Mutating a minibinder against an Arc/MetJ-class transcription regulator

The target is an Arc/MetJ-class transcription regulator from Alphaproteobacteria, possibly a single domain of it: MMRTTVVLDDELMAKAQQYTGLTEKSALLREALKALVNREAARRLALLGGSDPDAKAAPRRRSPMP

The starting design is an 80-residue minibinder: SNLTPEERKARALRLALLYMEDMELFLKANSIIAPSEEELQTVKDSLANTEANIKEAGAPELFPRYNAIKAEFYRQYPGQ

Structure prediction before any mutation:
Amino acid sequence: MMRTTVVLDDELMAKAQQYTGLTEKSALLREALKALVNREAARRLALLGGSDPDAKAAPRRRSPMP
Amino acid sequence: SNLTPEERKARALRLALLYMEDMELFLKANSIIAPSEEELQTVKDSLANTEANIKEAGAPELFPRYNAIKAEFYRQYPGQ
């Protein structure tokens, strides 16, 4: 298996530890990748719904514009 | 509409497959960081839309895959 060295932002890592309760960097990185994928998959599902002529989802979002 | 019955079936099949691929990826990621309520509702809407598109496509062979996705969603998020 390949190893990779990355430079991490200290402030983001500290916030990630605070939010998740995880103290190990490898665990934080694994959860960050999972969370990124969760968020992007949900975003792609929403875009599919918006392009689906027969979508039956009830309105559940307010206007996103300020 | 501008689409023939065959074109509507093909579109429905494509949508059903795209929905299922993204829902499977969402569930496989399974982060301890809980998805937002909006994200969970989006997956619930996608389940309903997937079922409708499988029926429109005339592709009942996709229901086993669809049912597995639905079962896993409610296993991970039983309060939904």
């Amino acid at each position: 298996m390949m190893r990779t060295t990355v430079v991490l932002d200290d402030e983001l890592m500290a916030k990630a530890q605070q939010y998740t309760g995880l103290t190990e960097k490898s665990a934080l990185l694994r959860e960050a990748l999972k969370a990124l994928v969760n968020r992007e998959a949900a975003r792609r599902l929403a875009l599919l719904g918006g392009s689906d002529p027969d979508a039956k989802a009830a309105p559940r979002r307010r206007s996103p514009m300020p | 509409s501008n689409l023939t019955p065959e074109e509507r079936k093909a579109r429905a099949l494509r949508l059903a497959l795209l929905y299922m691929e993204d829902m499977e990826l969402f569930l496989k990621a399974n982060s301890i960081i809980a998805p937002s309520e909006e994200e969970l509702q989006t997956v619930k809407d996608s389940l309903a839309n997937t079922e409708a598109n499988i029926k429109e496509a005339g592709a009942p062979e996709l229901f086993p895959r669809y049912n597995a996705i639905k079962a896993e969603f409610y296993r991970q998020y039983p309060g939904q």

The structures here are computed, and every effect on binding is a prediction drawn from them, with nothing measured.

The binder's first helix lies along a target helix, setting Phe26 against the target's Asn38, Ala41 and Ala42, and Tyr19 against its Leu48 and Asp52. The following loop brings Ser31 and Ile32 to the target's Glu31. The second helix runs past the target's Leu45 and Ala46 and alongside its tail, from Asp52 to Arg60. This design is the first baseline, and each mutant is built on the best design so far.

If isoleucine 32 to tyrosine is tested with serine 46 to isoleucine, the mutant is predicted to come out far behind the baseline. Ile32 normally rests against the target's Leu22 and Glu31, while Ser46 only grazes its Leu45. Both replacements are bulkier and may not fit, but the mutant cannot be placed reliably on the target, and neither can be singled out.

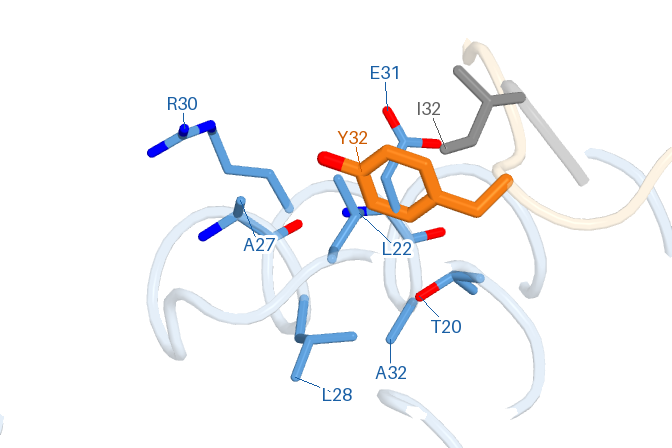
Isoleucine 32 to tyrosine, overlaid on the earlier pose near the target's Leu22 and Glu31, with the old side chain gray, the new one orange and target residues blue. Dashes in these pictures mark polar contacts in a single prediction; the text goes by what most predictions agree on, which may be fewer bonds.

If aspartate 22 to asparagine and glutamate 56 to arginine are introduced, modelled binding improves. Position 22 gives up its salt bridge to the target's Arg44 but stays against Leu45. At position 56, a glutamate uncomfortably near the target's Asp54 becomes an arginine that pairs with it. The binder's Gln41, Lys44 and Asp45 also gain hydrogen bonds to the tail's backbone at Ala58 and Pro59. Turning repulsion into attraction is a plausible cause, though neither mutation is tested alone. This mutant becomes the baseline.

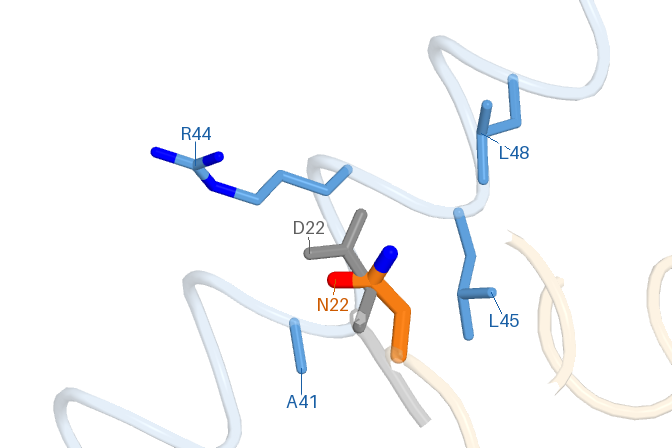
Aspartate 22 to asparagine, with the target's Arg44 and Leu45.

Alanine 29 to tryptophan with serine 46 to tyrosine is predicted to reduce affinity sharply. Ala29 sits against the target's Lys34, Val37 and Asn38, and Ser46 against its Leu45. Aromatic rings probably crowd these close approaches, but the model finds no dependable placement to show where.

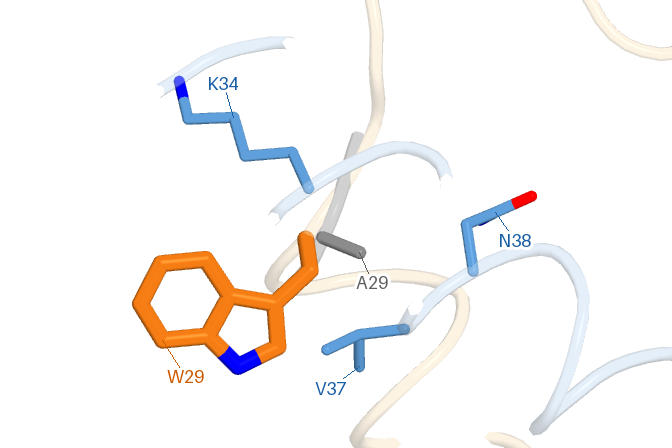
Alanine 29 to tryptophan, with the target's Lys34, Val37 and Asn38.

Tested together, isoleucine 32 to valine and arginine 56 to tyrosine should fall behind the baseline in predicted binding. The shorter Val32 holds on to the target's Glu31 but no longer reaches Leu22. Tyr56, being uncharged, loses the salt bridge and only brushes the target's Asp54, and the hydrogen bonds to its Ala58 and Pro59 disappear. Either mutation could be responsible.

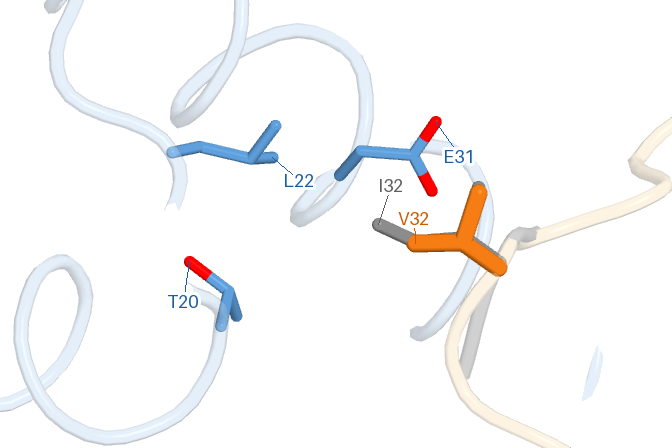
Isoleucine 32 to valine, with the target's Thr20, Leu22 and Glu31.

With alanine 29 to aspartate and aspartate 45 to lysine introduced, binding is expected to stay about the same. Asp29 touches only the target's Lys34, and Lys45 skims the tail without the old hydrogen bond to Ala58. Elsewhere, the binder's Leu25 gains a backbone hydrogen bond to the target's Asn38 and its Ile32 reaches Thr20, which may offset the losses. The baseline is unchanged.

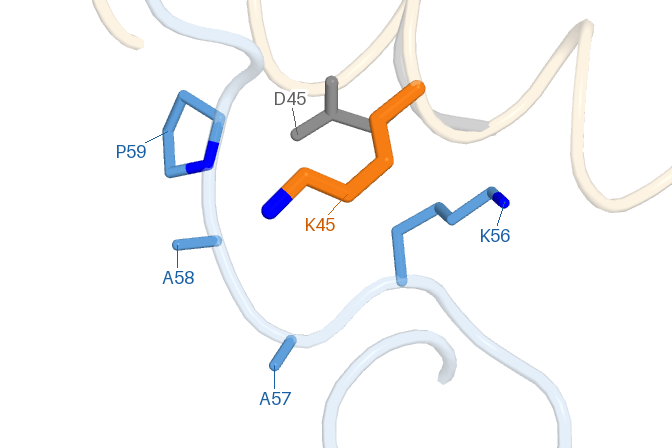
Aspartate 45 to lysine, with the target's Lys56 through Pro59.

Leucine 18 to alanine is predicted to preserve affinity. Alanine still touches the target's Leu48, suggesting that the rest of the leucine adds little. Leu18 stays in the baseline.

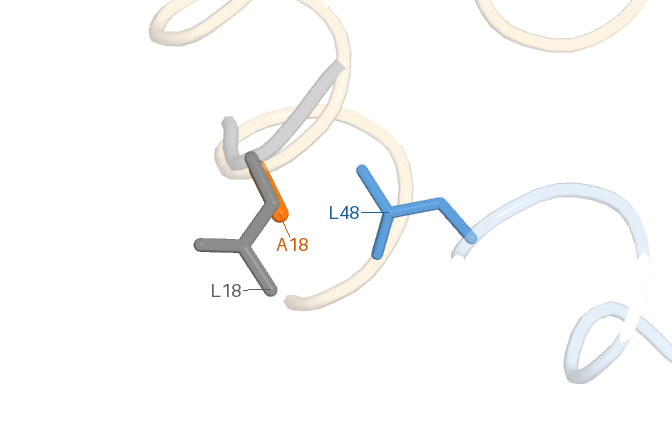
Leucine 18 to alanine, with the target's Leu48.

If methionine 23 to leucine is tested with proline 35 to tyrosine, the predicted result is behind the baseline. Leu23 keeps methionine's contact with the target's Leu45. Where proline scarcely met the target's Asn38, Tyr35 hydrogen bonds to it and to the backbone of Arg39. However, the binder's Tyr19 stops packing against the target's Asp52, and its Glu39 leaves Ala42. Removing a rigid proline may loosen the loop, but the contacts do not settle the cause.

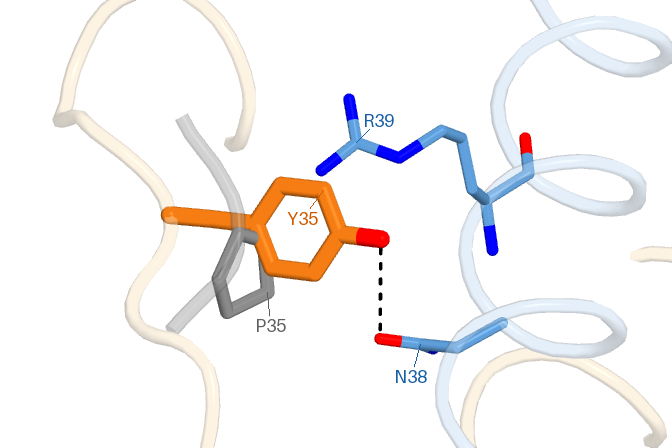
Proline 35 to tyrosine, with the target's Asn38 and Arg39.

Introducing tyrosine 19 to tryptophan is expected to weaken binding. The larger ring spreads across the target's Leu45, Leu48, Gly49 and Asp52, trading the hydrogen bond to Asp52 for one to the backbone of Leu45. The binder's hydrogen bonds to the target's Ala58 and Pro59 also go. Tyrosine's hydroxyl may help position the tail in a way that extra ring surface cannot replace.

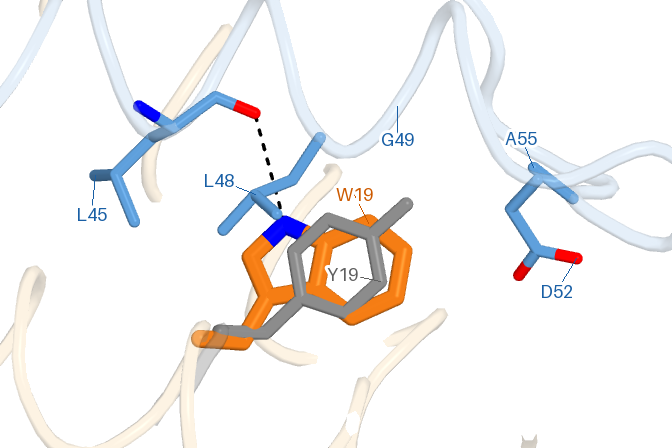
Tyrosine 19 to tryptophan, with the target's Leu45, Leu48, Gly49 and Asp52.

Asparagine 22 to tryptophan with serine 31 to histidine is predicted to cut affinity substantially. Trp22 adds contact with the target's Arg44, while His31 keeps Lys34 but loses serine's hydrogen bond to Glu31 and its contact with Ala35. The binder's Ala29 and Ser46 also part from the target's Val37 and Leu45, respectively, as though added bulk were prying the helices apart.

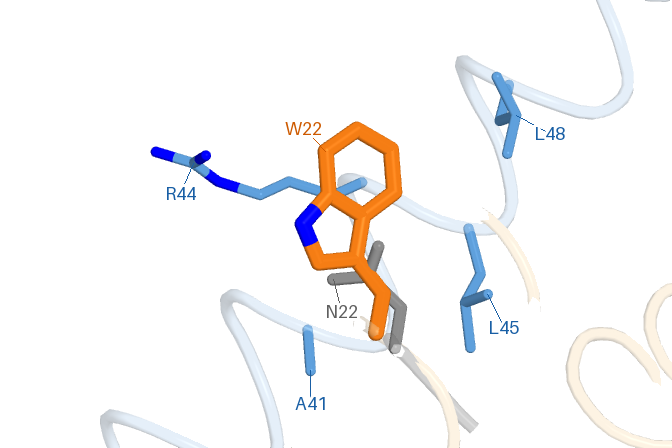
Asparagine 22 to tryptophan, with the target's Arg44 and Leu45.

A mutant carrying glutamine 41 to glutamate and asparagine 49 to glutamate is predicted to trail the baseline. Glu41 loses glutamine's hold on the target's Ala58 and Arg60. Glu49 keeps its contacts with the target's Ala55 and Lys56 but brings negative charge near Asp52, which loses its hydrogen bond to the binder's Tyr19. Repulsion is a reasonable suspect, though the two mutations are not separated.

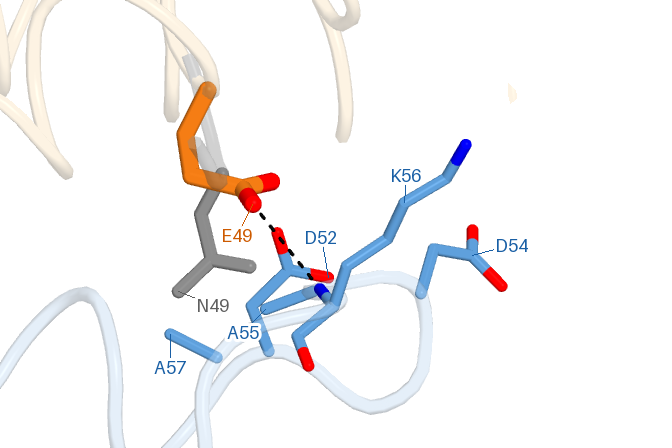
Asparagine 49 to glutamate, with the target's Asp52, Ala55 and Lys56.

If threonine 42 to isoleucine and serine 46 to methionine are introduced, computed binding weakens greatly. Both keep their old contacts and reach the target's Pro59, and Met46 also meets Gly49. Meanwhile the binder's Gln41 loses the target's Ala58 and Arg60, and its Lys44 loses the hydrogen bond to Pro59. The added bulk seems to displace the tail.

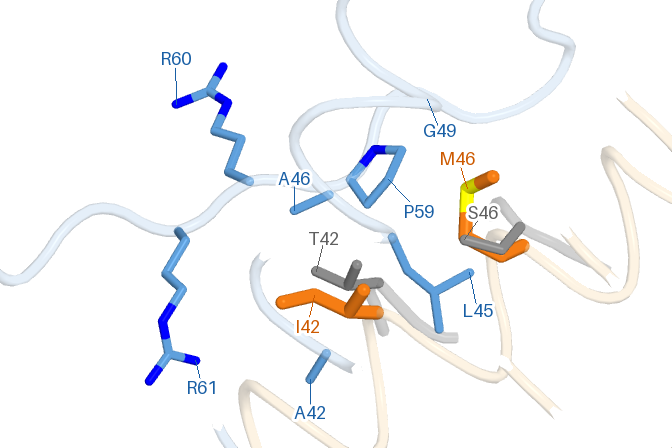
Threonine 42 to isoleucine and serine 46 to methionine, with the target's Leu45, Ala46, Gly49 and Pro59.

Glutamate 38 to threonine is predicted to leave affinity about where it is. Neither side chain has a lasting contact with the target, and losing the backbone hydrogen bond from the binder's Gly79 to the target's Arg61 has no evident cost. The mutation is not kept.

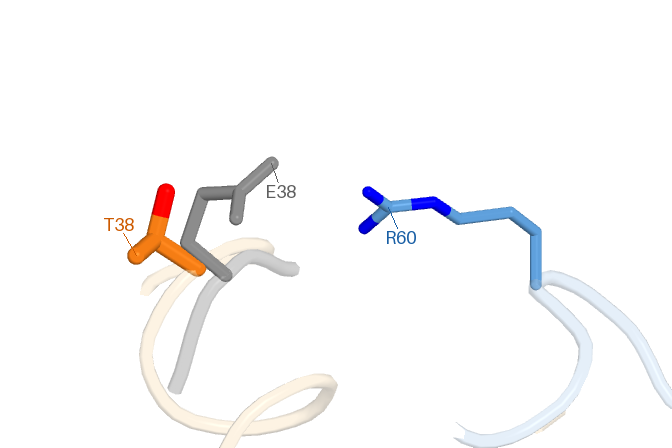
Glutamate 38 to threonine, with the target's Arg60.

If glutamine 41 to asparagine is tested, it should come out level with the baseline in the model. The shorter amide still lies against the target's Arg60 but misses Ala58, and the binder's Lys44 lets go of Pro59. A salt bridge from the binder's Asp45 to the target's Arg60 may compensate. Gln41 remains.

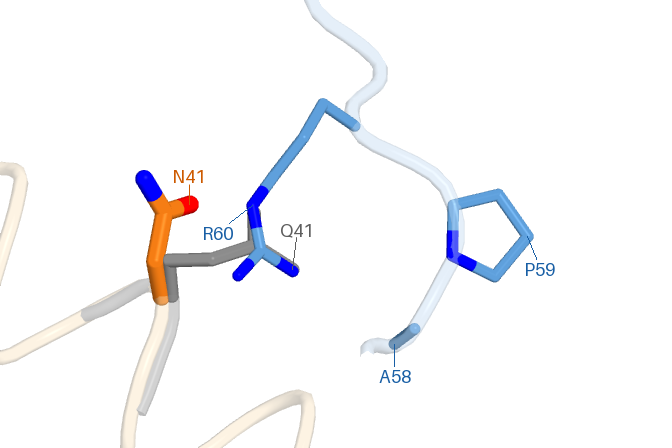
Glutamine 41 to asparagine, with the target's Ala58, Pro59 and Arg60.

With glutamine 80 to glutamate introduced, predicted binding hardly changes. A glancing contact with the target's Arg61 becomes a salt bridge, and the binder's Glu37 pairs with that arginine too, while Gly79 loses its hydrogen bond to it. Exposed charge pairs between flexible chain ends are probably worth little. The baseline stands.

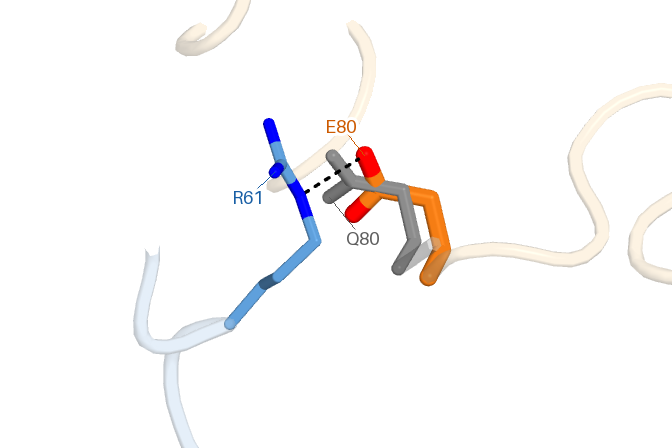
Glutamine 80 to glutamate, with the target's Arg61.

Glycine 79 to histidine is predicted to maintain affinity. The hydrogen bond to the target's Arg61 uses the binder's backbone, so it survives, and the ring adds no contact. Gly79 is retained.

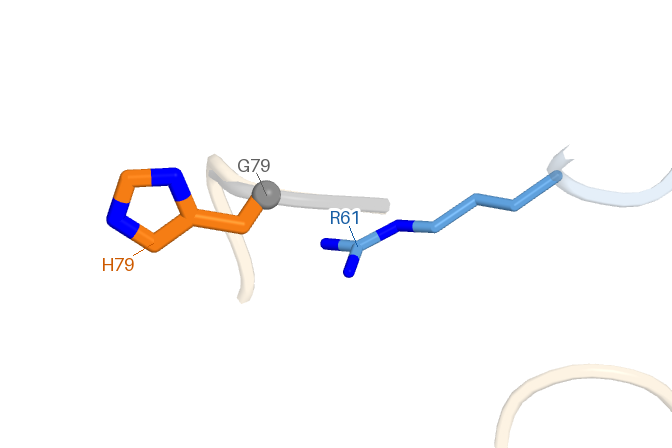
Glycine 79 to histidine, with the target's Arg61.

If threonine 42 to isoleucine is tested alone, it is predicted to finish level with the baseline. Isoleucine, branched like threonine, meets the same target residues, Leu45 and Ala46. This points to Met46, alone or combined with Ile42, as the source of the earlier large drop. Thr42 stays.

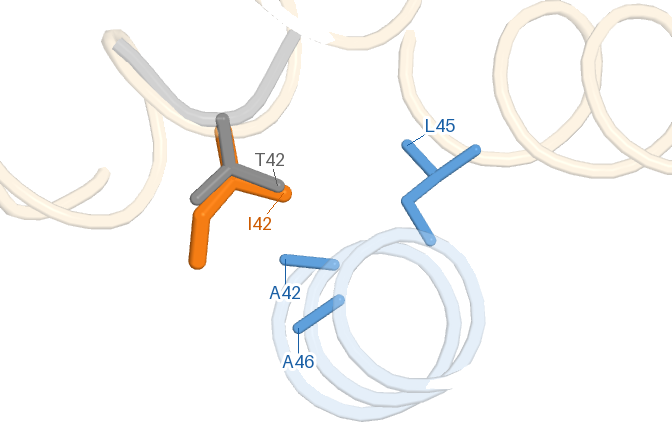
Threonine 42 to isoleucine, with the target's Leu45 and Ala46.

If asparagine 30 to lysine is introduced, binding is expected to improve. Asn30 only skirts the target's Lys34 and Asn38, whereas Lys30 forms a backbone hydrogen bond to Lys34. The binder's Ile32 gains the target's Thr20, and its Glu39 forms a salt bridge with the target's Arg39, although Ser31 loses its hydrogen bond to Glu31 and Ser46 leaves Leu45. The lysine has no charge partner on the target, so the gain may come from reseating the loop. This mutant becomes the baseline.

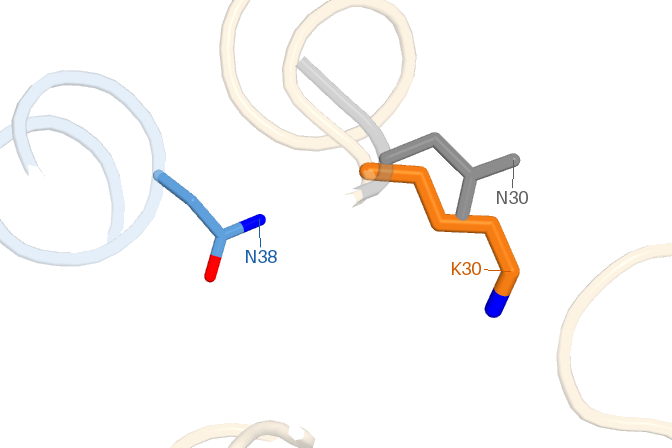
Asparagine 30 to lysine, with the target's Asn38.

The best design carries aspartate 22 to asparagine, asparagine 30 to lysine and glutamate 56 to arginine. It has a confidently modelled interface and is predicted to bind far better than the start: SNLTPEERKARALRLALLYMENMELFLKAKSIIAPSEEELQTVKDSLANTEANIKRAGAPELFPRYNAIKAEFYRQYPGQ

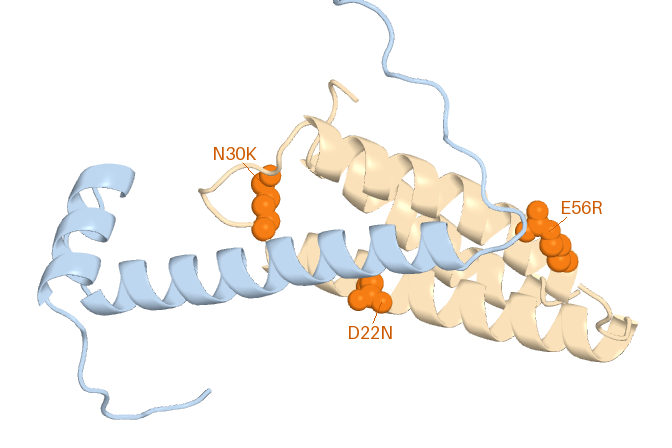
The final complex, with the target pale blue, the binder pale orange and the side chains that differ from the start as orange spheres.

The predictions favor a close fit along the target's helix. The binder's Phe26, never mutated here, covers the target's Asn38 and Ala42, while Asn22, Met23 and Thr42 surround its Leu45. Position 19 prefers tyrosine to tryptophan, apparently for its hydrogen bond to the target's Asp52. In the binder's loop, lysine is favored at 30, with Ile32 reaching the target's Thr20 and Leu22. Beside the target's acidic Asp52 and Asp54, the better designs have neutral amides at binder positions 49 and 53 and arginine at 56.

The predictions argue against negative charge near those aspartates and against bulk at tight spots. Every enlargement of the binder's Ser46 accompanies a large predicted loss, as do rings at 22, 29, 31 and 32, though all come paired with another mutation. The substitutions tried singly at binder positions 18, 38, 41, 42, 79 and 80 make little difference. Added contacts alone are a poor guide: the modelled target favors compatible charges and side chains that leave its helix and tail room to lie against the binder.